# Tuning a minibinder against RoseRS_0530

The target is RoseRS_0530, a nucleotide-binding protein from Roseiflexus sp. Its site combines helices and neighbouring loops, where arginines and aspartates lie among nonpolar side chains. The binder has 65 residues and meets this site mainly through two helices. All structures and binding effects described here are predicted by computation, not measured.

Target sequence: MPAESTFDIVSDFDRQELINAVDQARREVATRYDLKDTKTEIVLSEKELTITTESEMHLTAVRDLIQTRALRRNLSIKIFKFGPIQEVSGGRVRQVALLQRGIPEDVAKKLAKLIRDHFPKVQPRIQGDVLRVGSKSRDELQAVIRLVKEHQDEFAIPLQFTNYR

Starting binder sequence: SEENAPGTPNGKILLRIYDAISKAIDETAKELARKSKSGKTKRKIRKTALILQIIASQITLLLVQ

Predicted complex (target, then binder):
């Protein structure tokens, strides 16, 4: 019987490029005349991006800077899951974005259902935070990739296709 | 791929426009910090700064969909 071909659906981003984008945003905040004296703090941790500044208007401007620098470095902004703007001490405002990495189980199940509904003989397998897709037909695997790309708006995380075997 | 994605020709144009608007916001803020003689002039400059910030945010929305 013919060997099975596979590829992986993953959700990931280049953390060094994110660090570089945030550093560029910090430099622009430090030089832009409307932002330089706002005591803006941009904190990038392993799991979160935190913006603290003087007002919602300034926060919107800083967030836009971060997003445009990330986009310029070929990062998806779907890596950021922004929560609500919070008021903090001194009349300042803060917003936290969770950094999204890996495919959550509920998203993986939705992806698997989408694939099975259109390609009954394709075998999507949930393996931790990755969805492995197997088929005896490489042409079917290419069609699965097109299907997922066509439906990518339905998913609030970036999706990549890798590990072709 | 999306029409406004940053690697596309339209996405590259939008990023260049964003940078130009960001520079204009910077210049407008510098102008507000000068000791202007007229409250009417300051109000016009503040309105311009607000419009520029709105435009910058709309460009960002187009880039992110």
């Amino acid at each position: 019987m013919p060997a099975e071909s596979t590829f992986d659906i993953v959700s990931d981003f280049d953390r060094q490029e994110l660090i570089n984008a945030v550093d560029q945003a910090r430099r622009e905040v430090a030089t832009r005349y409307d932002l330089k004296d706002t005591k803006t703090e941009i904190v990038l941790s392993e799991k979160e991006l935190t913006i603290t500044t003087e007002s919602e208007m300034h926060l919107t401007a800083v967030r836009d800077l971060i997003q445009t620098r990330a986009l310029r470095r070929n990062l998806s902004i779907k890596i950021f899951k922004f929560g609500p703007i919070q008021e903090v001490s001194g009349g300042r405002v803060r917003q936290v974005a969770l950094l999204q990495r890996g495919i959550p189980e509920d998203v993986a199940k939705k992806l698997a259902k989408l694939i099975r509904d259109h390609f009954p003989k394709v075998q999507p397998r949930i393996q931790g935070d990755v969805l492995r897709v197997g088929s005896k037909s490489r042409d079917e695997l290419q069609a699965v990739i097109r299907l997922v790309k066509e439906h990518q708006d339905e998913f609030a995380i970036p999706l990549q296709f890798t590990n072709y075997r | 791929s999306e029409e406004n994605a940053p690697g596309t020709p339209n996405g590259k144009i939008l990023l260049r426009i964003y940078d130009a608007i960001s520079k204009a916001i910077d210049e407008t803020a510098k102008e507000l910090a000068r000791k202007s003689k007229s409250g009417k002039t300051k109000r016009k400059i503040r309105k311009t700064a607000l419009i520029l910030q709105i435009i910058a945010s709309q460009i960002t929305l187009l880039l992110v969909q």

Each variant is made from the best design so far and compared with it. Residues belong to the binder unless marked as the target's.

## The two helices and the surface around target R32

R46, on helix 2, has no stable contact with the target. What verdict would you give R46K?

Result: Neutral; predicted binding is flat. Lysine keeps the charge and also finds no partner, which probably explains the tie. V64 gains contact with target Q67, but the starting design stays.

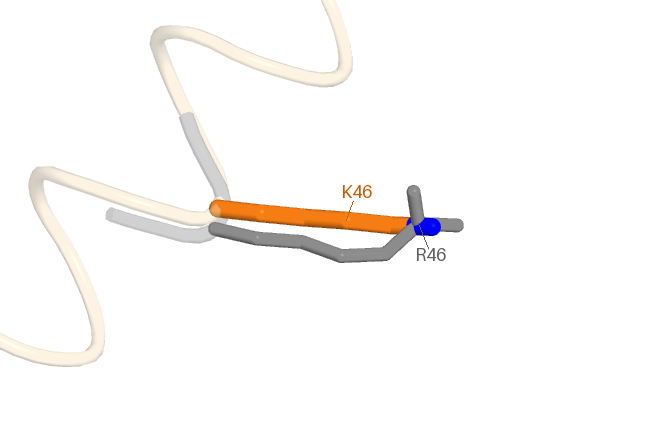
R46K, with no target residue near enough to draw; close-ups show old side chains in gray, new ones in orange and target residues in blue. Here and below, any dashes link polar atoms that lie close in one sampled model; the description keeps to bonds found in a majority of the models.

S22, on helix 1, hydrogen-bonds to target R32. Is the S22D variant better or worse at binding than the best design so far?

Result: It is predicted to be worse, and is dropped. Aspartate forms a salt bridge with target R32 but sits near the negative target E28. Repulsion, plus the cost of stripping water from a short charged side chain, may outweigh the bridge.

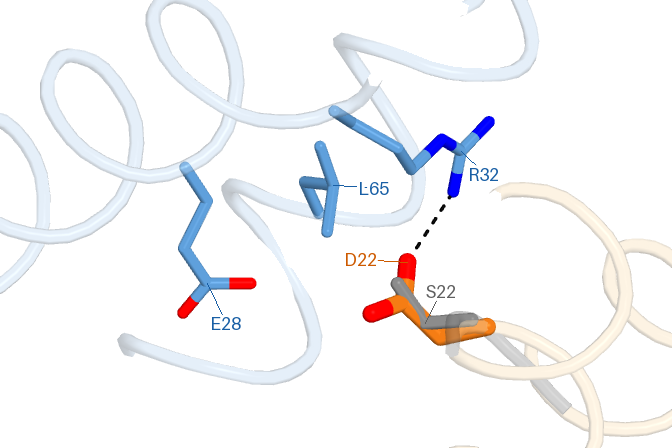
S22D with target E28, R32 and L65.

While S22 bonds to target R32, on helix 2 A56 grazes target D64, T60 rests against target D64 and Q67, and V64 meets target I77. How does a variant with S22Q, A56R, T60N and V64F bind?

Result: It is predicted to bind far more weakly, and is discarded. No reliable bound arrangement emerges, so contacts cannot explain the loss. Four larger side chains might crowd the interface, but none can be singled out.

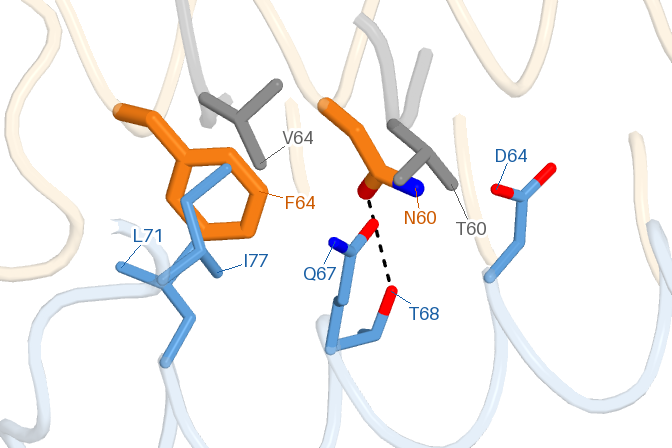
V64F and T60N with target D64, Q67, T68, L71 and I77.

D26, on helix 1, lies against target R32 and hydrogen-bonds to the backbone of target Y33. Is the binder improved by D26G?

Result: It appears not; predicted binding is about the same, and D26 stays. Glycine only brushes target R32, Y33 and D34, suggesting that the aspartate's contacts bring little net benefit.

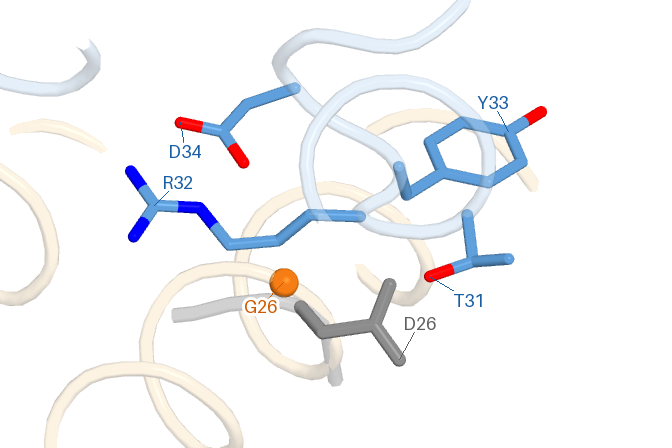
D26G with target T31, R32, Y33 and D34.

## The N-terminal loop and helix 1

E2, in the opening loop, sits near the like-charged target D153. N10, G11 and K12, on helix 1, have no lasting target contacts. Do E2K, N10Q, G11F and K12E together weaken or strengthen the grip?

Result: They strengthen the predicted grip, and all four carry forward. K2 forms a salt bridge with target D153, E12 forms another with target R72, and F11 covers target L71, which P6 leaves. Q10 remains free. Charge matching and nonpolar burial are both plausible contributors, though their shares are unknown.

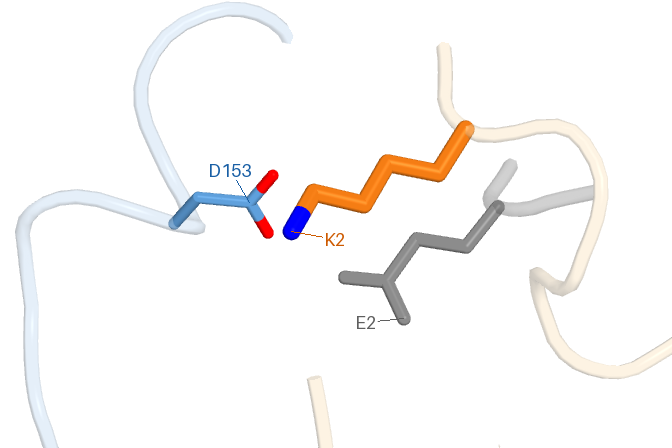
E2K with target D153.

L15 lies against target T68 and R72, and S22 bonds to target R32. On helix 2, L50 touches target M57 and V64 touches target I77. Is a variant with L15Y, S22E, L50M and V64M an upgrade or a downgrade?

Result: Neither; it is a predicted sideways move and is not kept. Y15 adds a hydrogen bond to target R69, E22 bridges target R32 and R69 while nearing target E28, and M64 adds contact with target Q67. However, M50 loses its partner and Y18 lets go of target D64 and L65, so gains and losses may cancel.

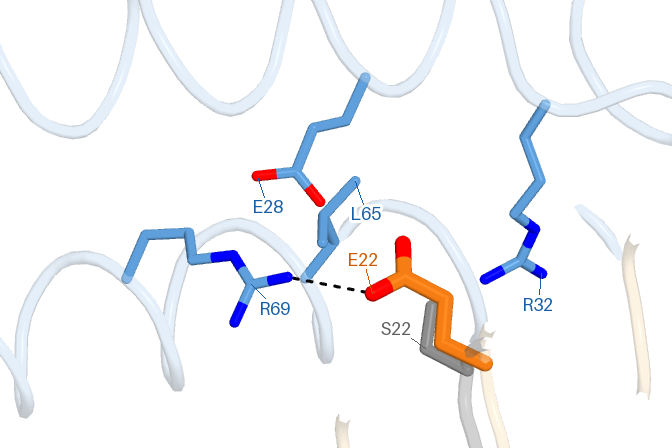
S22E with target E28, R32, L65 and R69.

Along helix 1, D19 forms salt bridges with target R69 and R72, S22 bonds to target R32, and K30 leans on target Y33. What verdict would you give D19Y, S22K and K30V together?

Result: Strongly unfavourable; predicted binding falls steeply, and the variant is rejected. The binder cannot be placed with confidence, leaving no contacts to interpret. Removing an acid and adding a lysine opposite several arginines plausibly spoils the charge match.

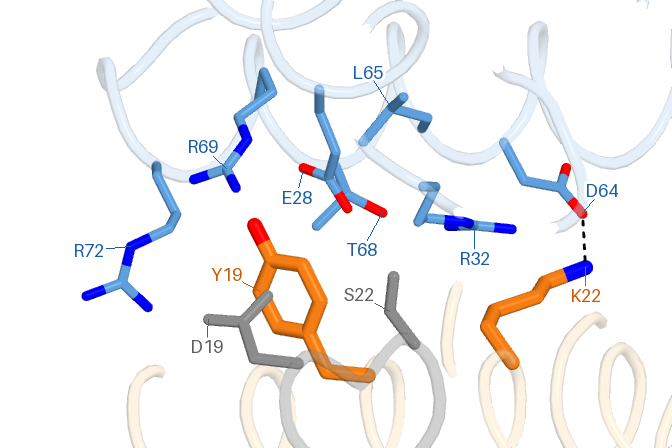
D19Y and S22K with target residues including E28, R32, R69 and R72.

S22 still hydrogen-bonds to target R32 now that the binder's N-terminal region differs. In this setting, is the S22D variant better or worse than the best design so far?

Result: It is again predicted to be worse, so serine stays. D22 pairs with target R32 beside target E28, as before. The repeat suggests that the penalty is local to aspartate at this position.

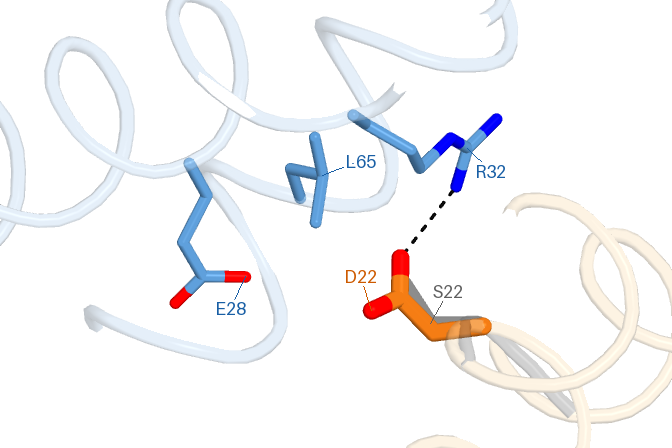
S22D beside target E28, R32 and L65.

## The middle of helix 2 and the target's arginines

Q53, on helix 2, hydrogen-bonds to target R32 and touches target A61. How does the Q53L variant bind compared with the best design so far?

Result: It is predicted to bind more tightly, and Q53L carries forward. Leucine lies against target R32, whose side chain offers a nonpolar stem as well as a charged tip. The binder shifts: L15 moves from target T68 to target L71, and K30 bonds to the backbone of target T31. The benefit may come from this reseating as much as from leucine's own contact.

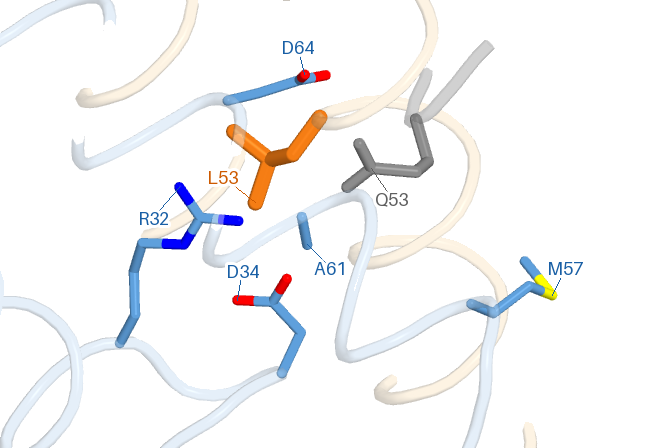
Q53L with target R32, D34, M57, A61 and D64.

R46 now touches target Y33 and D34, bonds to the backbone of target Y33, and bridges target D37 near the positive target K36. D19 pairs with target R69 and R72, and L53 meets target R32. Is the binder improved by D19E, R46K and L53Q?

Result: It appears not; predicted binding worsens, and none is kept. E19 preserves both salt bridges, but the binder shifts, K46 disengages, and Q53 turns to target D34 and M57. Losing the seating that came with leucine may be responsible, although the changes are not separated here.

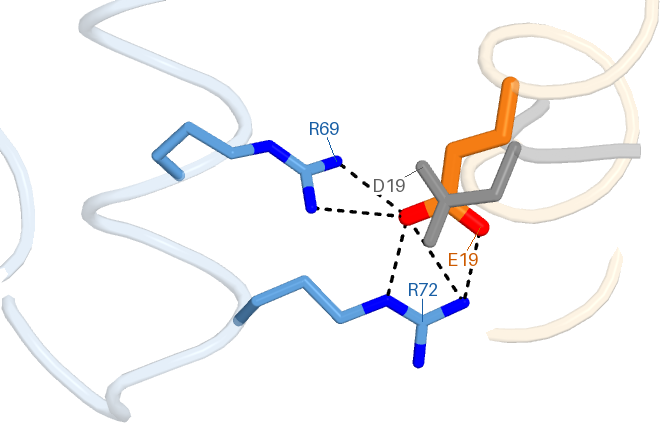
D19E with target R69 and R72.

L15 touches target L71 and R72, D19 bridges target R69 and R72, and I54, on helix 2, nestles against target M57, T60 and A61. Do L15Y, D19Q and I54G weaken or strengthen the grip?

Result: They weaken the predicted grip and are set aside. Y15 hydrogen-bonds to target R69, but Q19 hardly reaches that arginine, G54 has no stable contact, and R46 loses its bridge to target D37. Lost charge pairing and lost packing could both matter, and glycine also tends to destabilize helices.

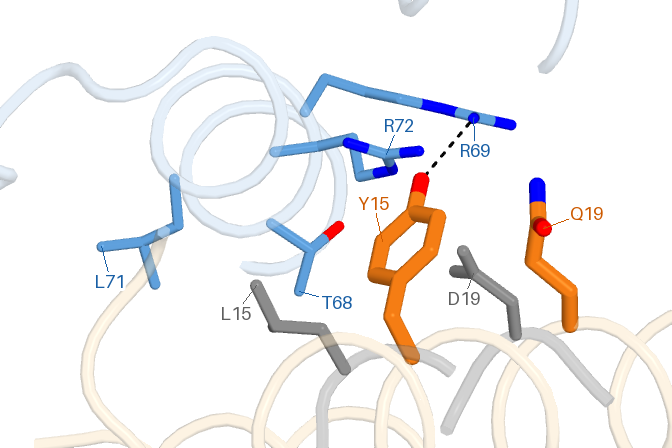
L15Y and D19Q with target T68, R69, L71 and R72.

## Around the target's Y33 loop

On helix 1, Y18 touches target T68, D26 contacts target R32 and Y33 near target D34, and K30 contacts target T31 and Y33. On helix 2, L50 fits against target D34, M57 and H58. Is a variant with Y18D, D26Q, K30W and L50A an upgrade or a downgrade?

Result: A predicted downgrade, so it is dropped. D18 gains a salt bridge to target R69 as D19 loses its own. Q26 lacks the backbone bond to target Y33, W30 adds contact with target K36, and A50 no longer reaches target H58. Thinner packing with a merely relocated bridge may explain the decline.

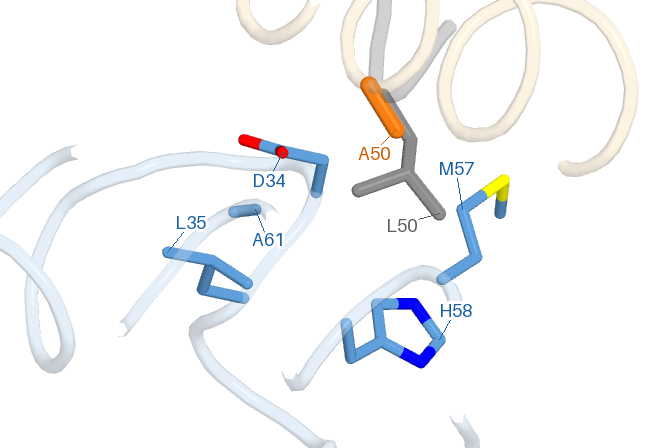
L50A with target D34, L35, M57, H58 and A61.

R46 lies along target Y33 and D34, with a hydrogen bond to the loop's backbone and a salt bridge to target D37. What verdict would you give R46K alone in this setting?

Result: Neutral; computed binding is flat, and arginine stays. Lysine gives up the backbone bond but keeps the packing and bridge, and no longer sits close to target K36. Either positive side chain seems adequate.

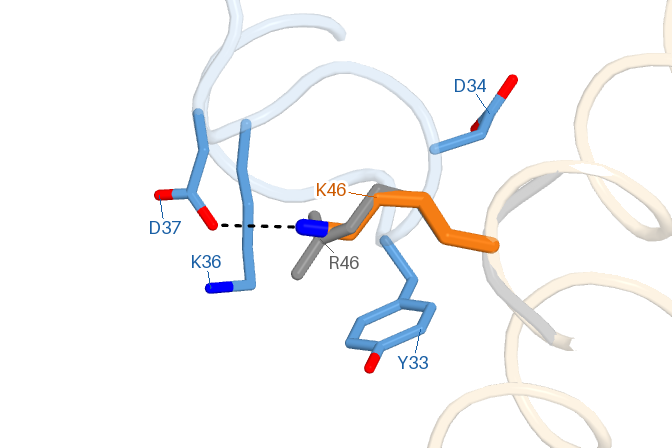
R46K with target Y33, D34, K36 and D37.

## The patches at target R32 and T68 to R72

L15 touches target L71 and R72, R46 holds the target's Y33 loop, and T60, on helix 2, now lacks a steady partner. Is a variant with L15A, R46K and T60F better or worse than the best design so far?

Result: It is predicted to be slightly better, and all three carry forward. F60 reaches target T68, A15 keeps contact with target R72, and F11 now meets that arginine too. K46 retains the bridge to target D37. Since R46K alone is neutral, the small gain may reflect repacking around positions 15 and 60.

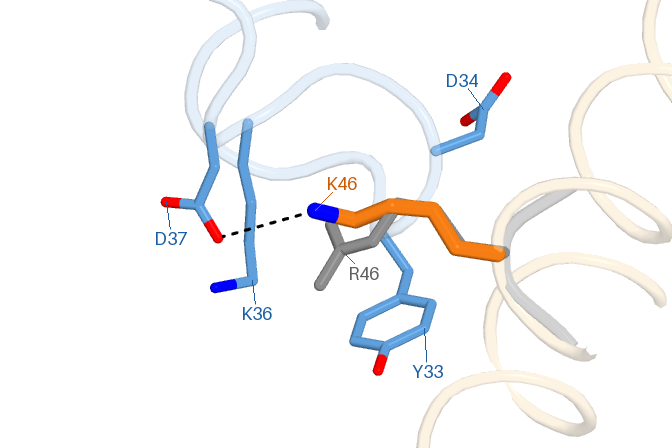
R46K beside target Y33, D34, K36 and D37.

K23, on helix 1, and L62, on helix 2, make no lasting target contact, while L53 rests on target R32. How does a variant with K23R, L53Q and L62R bind?

Result: It is expected to bind much as the best design so far does, and is not adopted. Neither new arginine engages the target, and Q53 keeps the contact with target R32, which may explain why glutamine is tolerated here. Salt bridges appear at K2 and E12 while the one at K46 disappears.

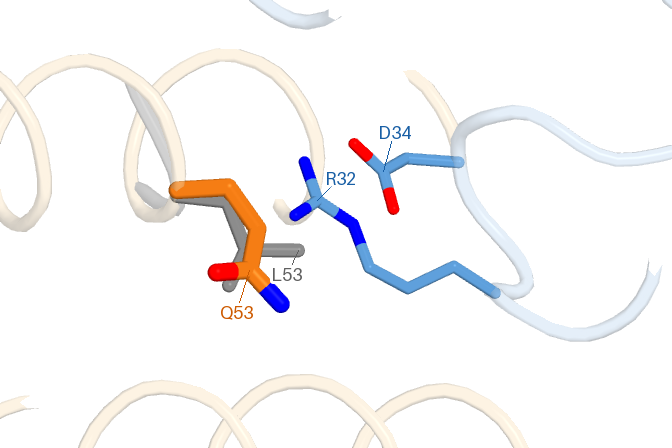
L53Q with target R32 and D34.

F11 covers target L71 and R72, E12 skims target R72, L53 meets target R32, and F60 touches target T68. Is the binder improved by F11G, E12K, L53Q and F60V?

Result: It appears not; predicted binding hardly moves, and none is kept. G11 and V60 give up most or all contact, while K12 lies against target R72 and Q53 against target R32. New contacts from N4 to target K149 and F161 may compensate, but the contacts do not clearly explain the tie.

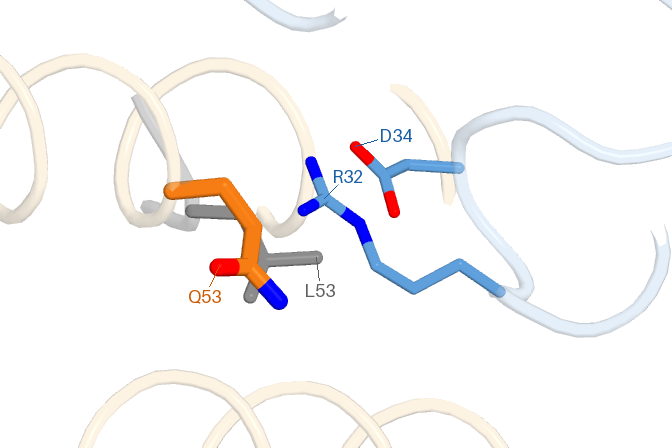
L53Q beside target R32 and D34.

## The whole interface

The best design overall carries E2K, N10Q, G11F, K12E, L15A, R46K, Q53L and T60F. It is predicted to bind far better than the starting design, with a confidently modelled interface.

Final binder sequence: SKENAPGTPQFEILARIYDAISKAIDETAKELARKSKSGKTKRKIKKTALILLIIASQIFLLLVQ

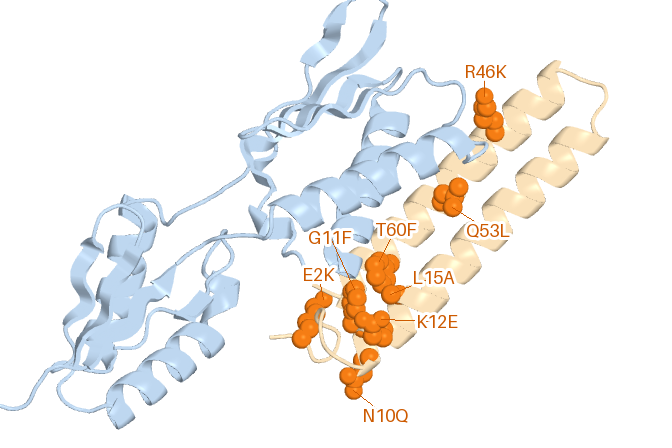
The final complex, with the target in pale blue, the binder in pale orange and side chains that differ from the start as orange spheres.

On helix 1, the predictions favor aspartate at position 19, facing target R69 and R72, and a small neutral serine at 22. Every variant replacing D19 fares worse, though always alongside other changes. A29, K30 and A33 line target Y33, while the side chain of D26 appears dispensable in the starting design.

On helix 2, they favor nonpolar side chains at 50, 53 and 54, against the target surface around R32 and M57. Leucine at 53 is the only gain isolated by a single change, although glutamine is tolerated in some later combinations. Either lysine or arginine at 46 suits target D37. Aromatic rings at 11, 18 and 60 cover target T68, L71 and R72, but the two phenylalanines are not shown to be essential.

The predictions argue most directly against aspartate at 22. Less certainly, because the evidence comes from combined changes, they argue against removing the acid at 19, putting lysine or glutamine at 22, and shrinking the packing side chains at 18, 50 and 54.